# Nanobody mutants against a Chloroflexota phosphatase-domain protein

The target is a phosphotyrosine protein phosphatase I domain-containing protein from unclassified Chloroflexota.

Target sequence: MIEPHSILLICTANQCRSPMAEALLKRDLFEKYPKTAWEVESAGTWAEPGHPATPFGVKAMAEFGLDTSNHKSRVVTSELVSRFQLILTMENGHKEAIQIEFPDLAERVFLLSEMSGENVEVADPVGGSFLDYQNTAKEIEKWIERGLPKIVELSG

Starting nanobody, numbered sequentially: EVQLLESGGGEVQPGGSLRLSCAASGFTFSNNGMIWYRQAPGKQREWVSYIRGSGRTKYAESVKGRFTISRDNAKNTLYLQMSSLRAEDTAVYYCAKLKGNVGASRDPDENFVWGQGTLVTVKP

The two are predicted to dock like this:
Amino acid sequence: MIEPHSILLICTANQCRSPMAEALLKRDLFEKYPKTAWEVESAGTWAEPGHPATPFGVKAMAEFGLDTSNHKSRVVTSELVSRFQLILTMENGHKEAIQIEFPDLAERVFLLSEMSGENVEVADPVGGSFLDYQNTAKEIEKWIERGLPKIVELSG
Amino acid sequence: EVQLLESGGGEVQPGGSLRLSCAASGFTFSNNGMIWYRQAPGKQREWVSYIRGSGRTKYAESVKGRFTISRDNAKNTLYLQMSSLRAEDTAVYYCAKLKGNVGASRDPDENFVWGQGTLVTVKP
Repeated sequence: MIEPHSILLICTANQCRSPMAEALLKRDLFEKYPKTAWEVESAGTWAEPGHPATPFGVKAMAEFGLDTSNHKSRVVTSELVSRFQLILTMENGHKEAIQIEFPDLAERVFLLSEMSGENVEVADPVGGSFLDYQNTAKEIEKWIERGLPKIVELSG
Repeated sequence: EVQLLESGGGEVQPGGSLRLSCAASGFTFSNNGMIWYRQAPGKQREWVSYIRGSGRTKYAESVKGRFTISRDNAKNTLYLQMSSLRAEDTAVYYCAKLKGNVGASRDPDENFVWGQGTLVTVKP
């Protein structure tokens, strides 16, 4: 059963990029459409379940006034992805993996930057400095802000 | 506890100007994006403008070019400079902040801390 106004964000481990994207997208959707019951979640293509968001990722989100400290990672499953109207990925590899594994859902899967007509991946900052995480967060924020009209159109 | 207190509303002639203020306390103001909303009589509350901690701003199309959002982090104060006011700008104006745990409640209004509002009336 597909939930209206629903978006699933995908990265590899569900500990860095997709938790940040989840928080930033929730912020923008609830700010602009405060009466809509948005369903925004995240998962990973190769996630170990139950892990927190990375410490630098939590710290980066705190600079945006957002709290991801309660995040727990999870892996994509057929049951999970089938509930979402729109699936947004950080890399083309994530997109292709979801489309191959769940071909009936292929038309719902897009790279995040495709929401603004671009084809630009969001690189994994893991192993980098806090500045790398800050820059990744700003990049995700940019793609969400540019793509918000299309995200709203396709999720609901 | 987070508190937001709006002020600066009043009556103004068409074409006139007002500056709204929102005094904030109970959180790290400089890290948090702040938002202005308004609610005209008989209408749903609508988004007007936001300003991020970084200083980046955005505006609803209906106010772009006429309203300017700004912040003074030293005074923990959010501003909305309104100019070229029109009758359709008549509303109660609210400042708001999104709670850090966005989406913890399925009731969207519970994801925000709201001020009490300040009334702006644009007279004929």

All structures and binding outcomes here are computed rather than measured.

## 1. Positions 100 and 101

In the binder's CDR3, G100 forms a backbone hydrogen bond with target D67, which N101 grazes. What follows from G to V at position 100 and N to K at position 101?

Prediction: Predicted affinity increases, and this mutant becomes the current lead. V100 gives up the D67 bond but nestles against target A23, K26, R27 and L66, while the K101 backbone bonds to K26. Binder V102 shifts from target F30 toward T68 and H71, and binder Y50 meets E31. Added nonpolar packing probably helps, though neither mutation is tested alone.

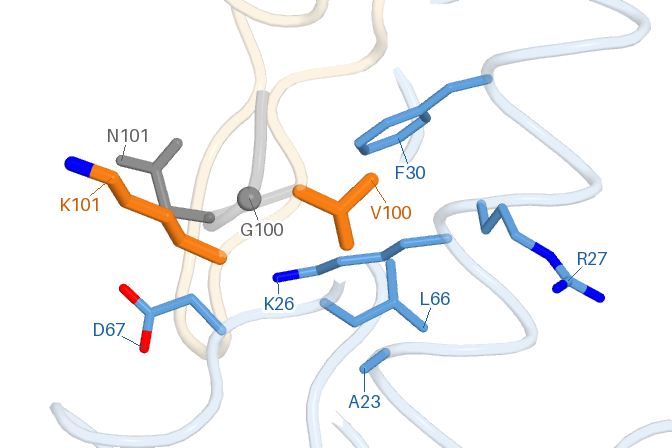
G to V at position 100 and N to K at position 101 near target K26, R27 and L66, with old side chains overlaid in gray, new ones orange and target residues blue. These views use one predicted model apiece and draw its polar contacts as dashes; a bond that most other predictions lack is treated as absent in the text.

## 2. Positions 105 and 106

Binder S105 brushes target W38, and R106 forms a salt bridge with target E39. What about S to I at position 105 with R to Y at position 106?

Prediction: This is expected to be a much weaker binder, with no reliable pose. Losing the charge pair may contribute, as may the bulkier isoleucine.

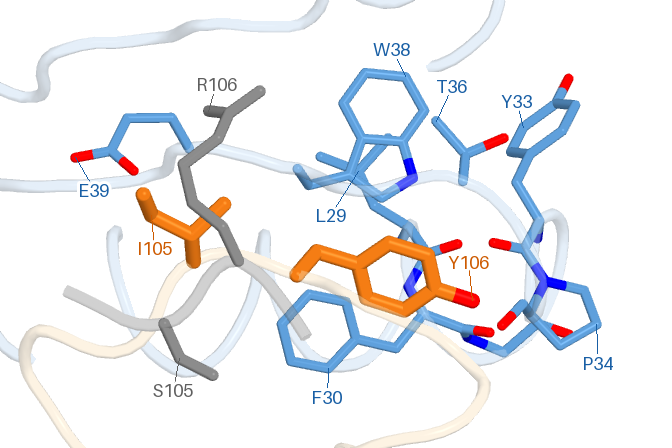
S to I at position 105 and R to Y at position 106, overlaid on the earlier pose near target W38 and E39.

## 3. Position 111

Binder N111, in CDR3, rests against target F30. How does N to F at position 111 fare?

Prediction: Predicted affinity decreases sharply, and the binder cannot be confidently placed. The space beside F30 may be too tight for another ring.

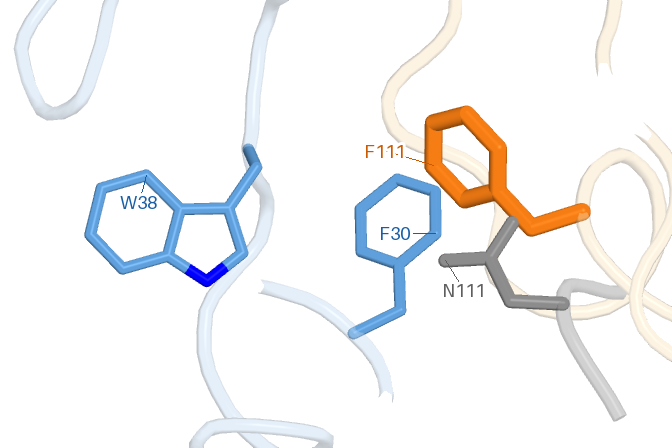
N to F at position 111, with target F30 and W38.

## 4. Positions 103 and 106

Binder G103 hydrogen-bonds through its backbone to target E22 and K26, while R106 pairs with target E39. What do G to Y at position 103 and R to H at position 106 do?

Prediction: A far weaker binder is expected, without a dependable pose. Tyrosine could distort the loop, and the shorter, mostly neutral histidine is unlikely to preserve the salt bridge.

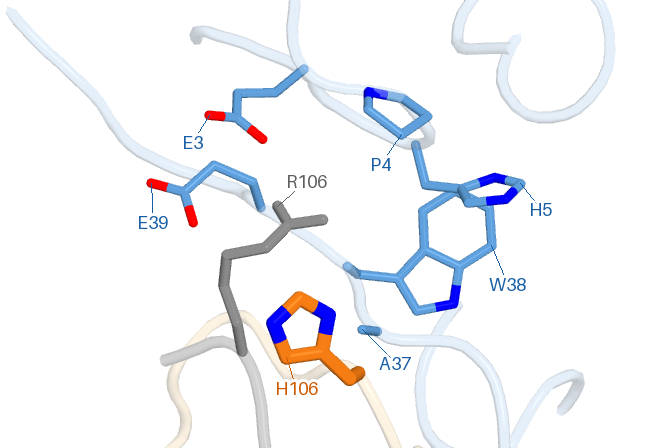
R to H at position 106, overlaid on the earlier pose near target E39.

## 5. Position 99

Binder K99, in CDR3, only skims target F30. What comes of K to I at position 99?

Prediction: The mutant is expected to be a stronger binder and becomes the current lead. I99 also only skims F30, so the contacts do not explain the gain.

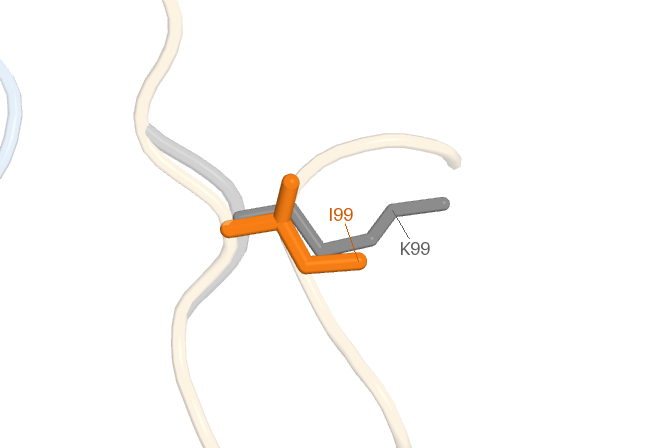
K to I at position 99, with no target residue close enough to draw.

## 6. Position 108

Binder P108 lies against the target loop at K35, T36 and A37. What happens with P to S at position 108?

Prediction: Modelled affinity decreases greatly, and no convincing pose emerges. Proline's ring probably supplies both a packing surface and CDR3 rigidity that serine lacks.

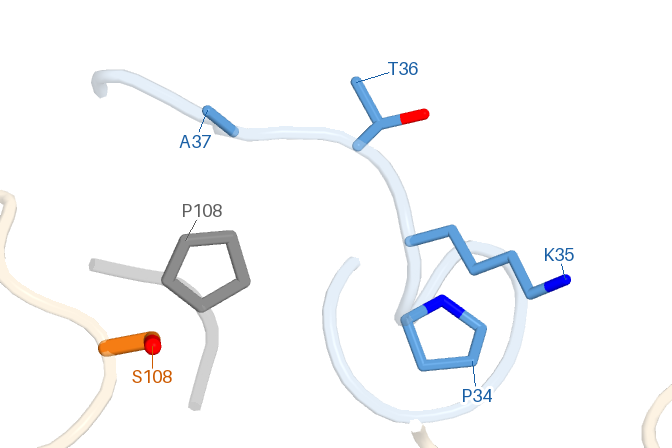
P to S at position 108, beside target K35, T36 and A37.

## 7. Position 104

Binder A104, in CDR3, lightly contacts E39 and E41 on a target strand. What is the effect of A to K at position 104?

Prediction: Predicted affinity increases, and the current lead takes on this mutation. K104 merely grazes E41, with no salt bridge. Longer-range attraction to this acidic strand is a possible explanation.

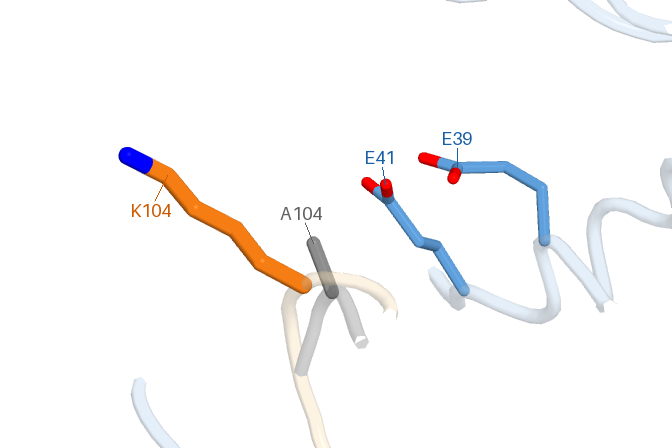
A to K at position 104, near target E39 and E41.

## 8. Positions 50 and 102

Binder Y50, in CDR2, touches target E31, and V102 sits against target E22, T68 and H71. How do Y to N at position 50 and V to Y at position 102 perform?

Prediction: Computed affinity decreases steeply. Yet both positions keep their partners, N50 adds a hydrogen bond to E31, and Y102 contacts target P19 and bonds to its backbone. These contacts do not account for the loss, and either mutation could be responsible.

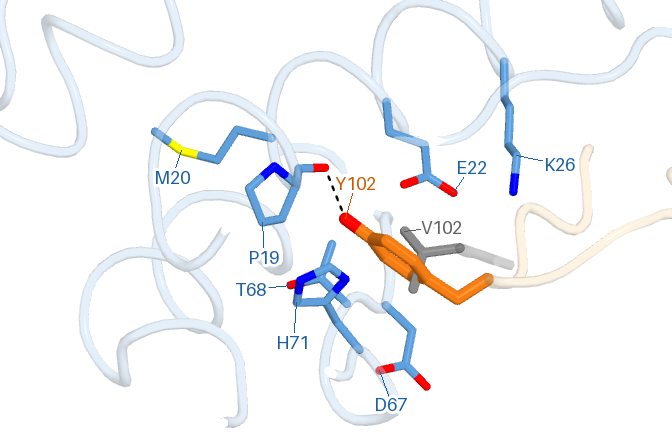
V to Y at position 102, among target P19, E22, T68 and H71.

## 9. Position 105

In the current lead, S105 touches and hydrogen-bonds to target E39. What does S to W at position 105 bring?

Prediction: The mutant is expected to be a much weaker binder. W105 loses E39 and only brushes target W38, suggesting that a large ring cannot replace the small hydrogen-bond donor.

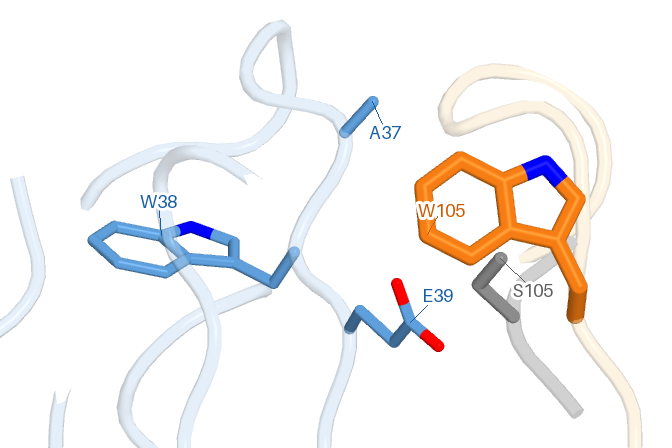
S to W at position 105, with target W38 and E39.

## 10. Position 102

Binder V102 contacts target E22, T68 and H71. What results from V to S at position 102?

Prediction: There is a large decrease in predicted affinity, and the pose is uncertain. Serine probably offers too little nonpolar surface to fill this site.

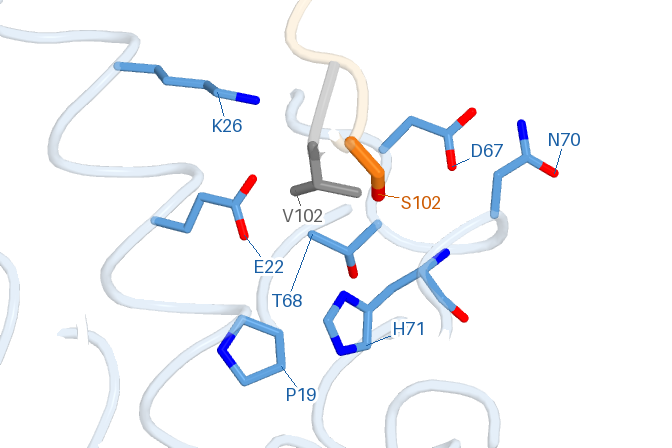
V to S at position 102, near target E22, T68 and H71.

## 11. Position 98

Binder L98, in CDR3, leans on a target helix at R27, F30 and E31. How does L to A at position 98 compare?

Prediction: Predicted affinity decreases. A98 makes no lasting contact, presumably being too short to reach the helix. Binder V100 and F112 pick up target F30 and E31 respectively, which may cushion the loss.

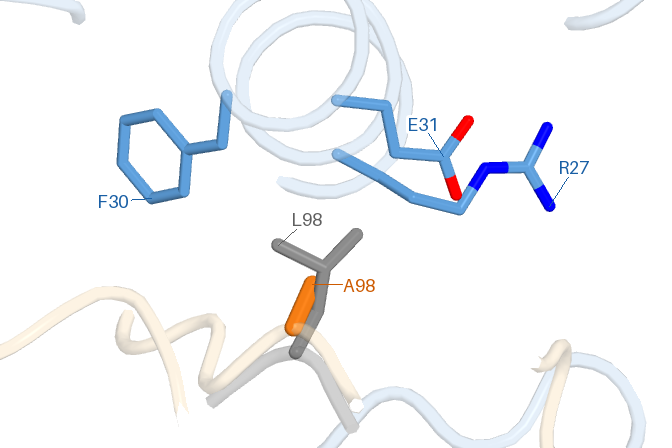
L to A at position 98, with target R27, F30 and E31.

## 12. Position 52

Binder R52, in CDR2, forms salt bridges with target D28 and E31 while lying against the like-charged R27. What follows from R to M at position 52?

Prediction: A much weaker binder is expected. M52 only grazes target R27 and F64, and binder R56 loses its bridge to E145. Binder Y50 and S54 find new hydrogen bonds, but these apparently cannot replace the charge pairing.

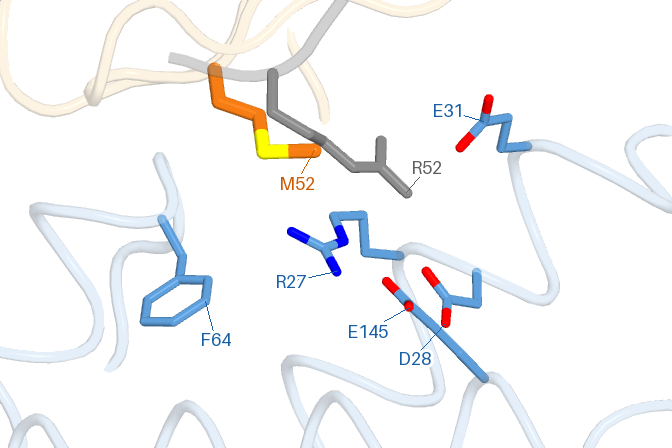
R to M at position 52, near target R27, D28 and E31.

## 13. Positions 101 and 111

The backbone of binder K101 bonds to target K26, and N111 touches target F30. What about K to Q at position 101 with N to G at position 111?

Prediction: Modelled affinity decreases sharply. Q101 keeps the backbone bond, but G111 leaves F30 and binder G103 loses its bond to K26, which now pairs with binder E110. A looser CDR3 may be the cause, though the mutations' effects cannot be separated.

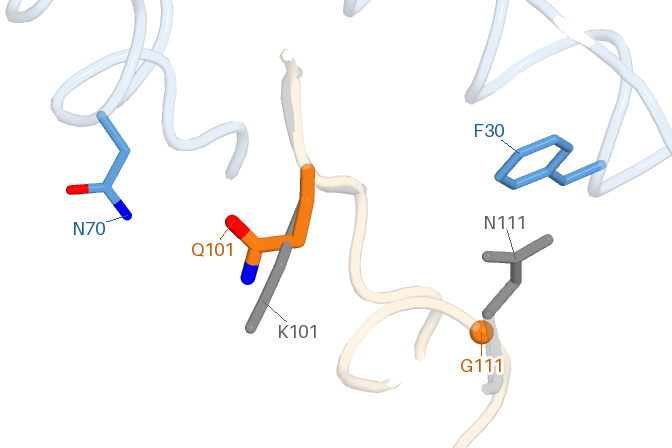
K to Q at position 101 and N to G at position 111, with target F30 and N70.

## 14. Positions 35 and 103

Binder I35, in CDR1, meets target E31, and the G103 backbone bonds to target E22 and K26. How do I to V at position 35 and G to T at position 103 fare?

Prediction: This is expected to be a far weaker binder, lacking a trustworthy pose. Branched threonine may disfavor the backbone shape glycine allows, while valine may reduce packing.

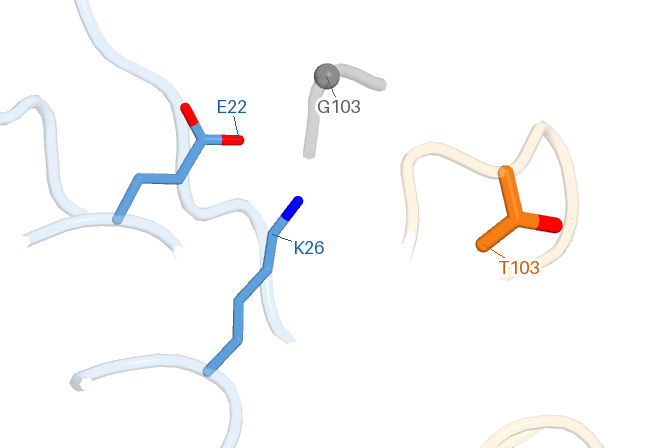
G to T at position 103, overlaid on the earlier pose beside target E22 and K26.

## 15. Positions 35 and 103

With binder I35 against target E31 and G103 bonded to target E22 and K26, what do I to H at position 35 and G to Y at position 103 do?

Prediction: Predicted affinity decreases greatly, leaving no reliable placement. Every mutant replacing G103 fares poorly, which suggests a need for glycine, but each carries a second mutation.

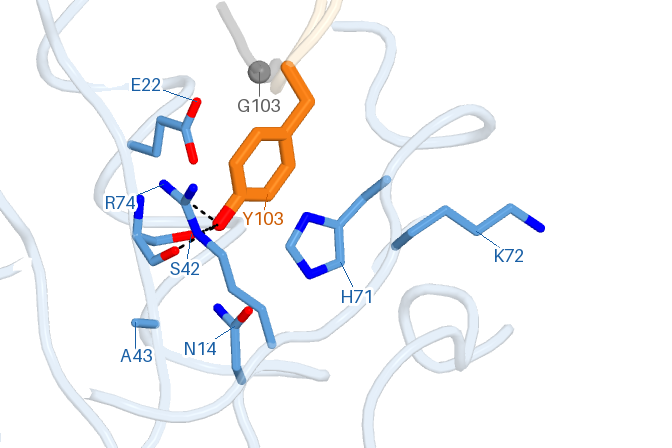
G to Y at position 103, near target E22, H71 and R74.

## 16. Position 105

Binder S105 hydrogen-bonds to target E39. What happens with S to V at position 105?

Prediction: Computed affinity decreases steeply. V105 loses E39 and scarcely reaches target K26. Since even a modest side chain does poorly, the hydroxyl probably matters beyond size alone.

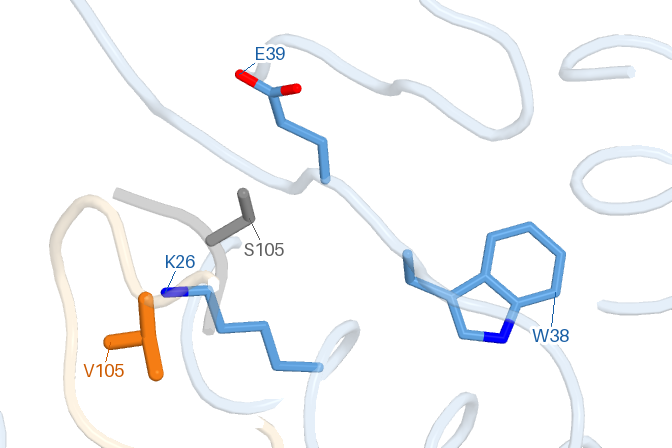
S to V at position 105, with target K26, W38 and E39.

## 17. Position 32

Binder N32, in CDR1, makes glancing contact with target G65. What comes of N to R at position 32?

Prediction: A weaker binder is expected. R32 presses against G65 and bonds to its backbone, and binder S105 gains a bond to target W38, while binder Y50 loses E31. These changes do not clearly explain the decrease.

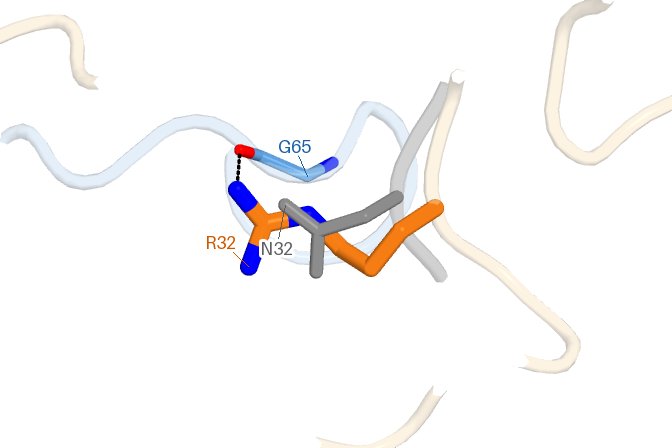
N to R at position 32, beside target G65.

## What does this target want from a binder?

The best design is mutant 7, carrying I99, V100, K101 and K104. Its modelled interface is confident, and it is expected to be a much stronger binder than the start.

Final sequence: EVQLLESGGGEVQPGGSLRLSCAASGFTFSNNGMIWYRQAPGKQREWVSYIRGSGRTKYAESVKGRFTISRDNAKNTLYLQMSSLRAEDTAVYYCAKLIVKVGKSRDPDENFVWGQGTLVTVKP

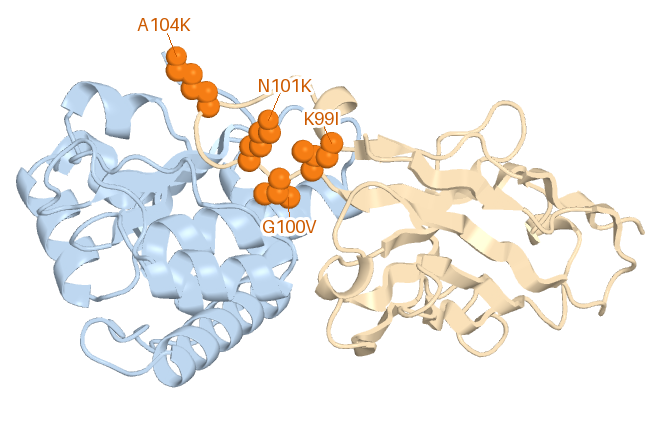
The final complex, with the target pale blue, the binder pale orange and changed side chains as orange spheres.

The predictions favor nonpolar CDR3 packing: L98 and V100 against the target helix around R27, V102 beside T68 and H71, and P108 on the K35 loop. They also favor arginine at binder position 52 for target D28 and E31, serine at 105 for E39, and asparagine at 111 beside F30. I99 and K104 help despite little contact, while support for G103 and R106 comes only from paired mutations. Binder N31, Y37, R56 and F112 also contact the target but are untested.

The predictions disfavor shrinking positions 98 or 102, neutralizing 52, swapping P108 for serine, placing hydrophobic side chains at 105 or a ring at 111, and probably adding any side chain at 103.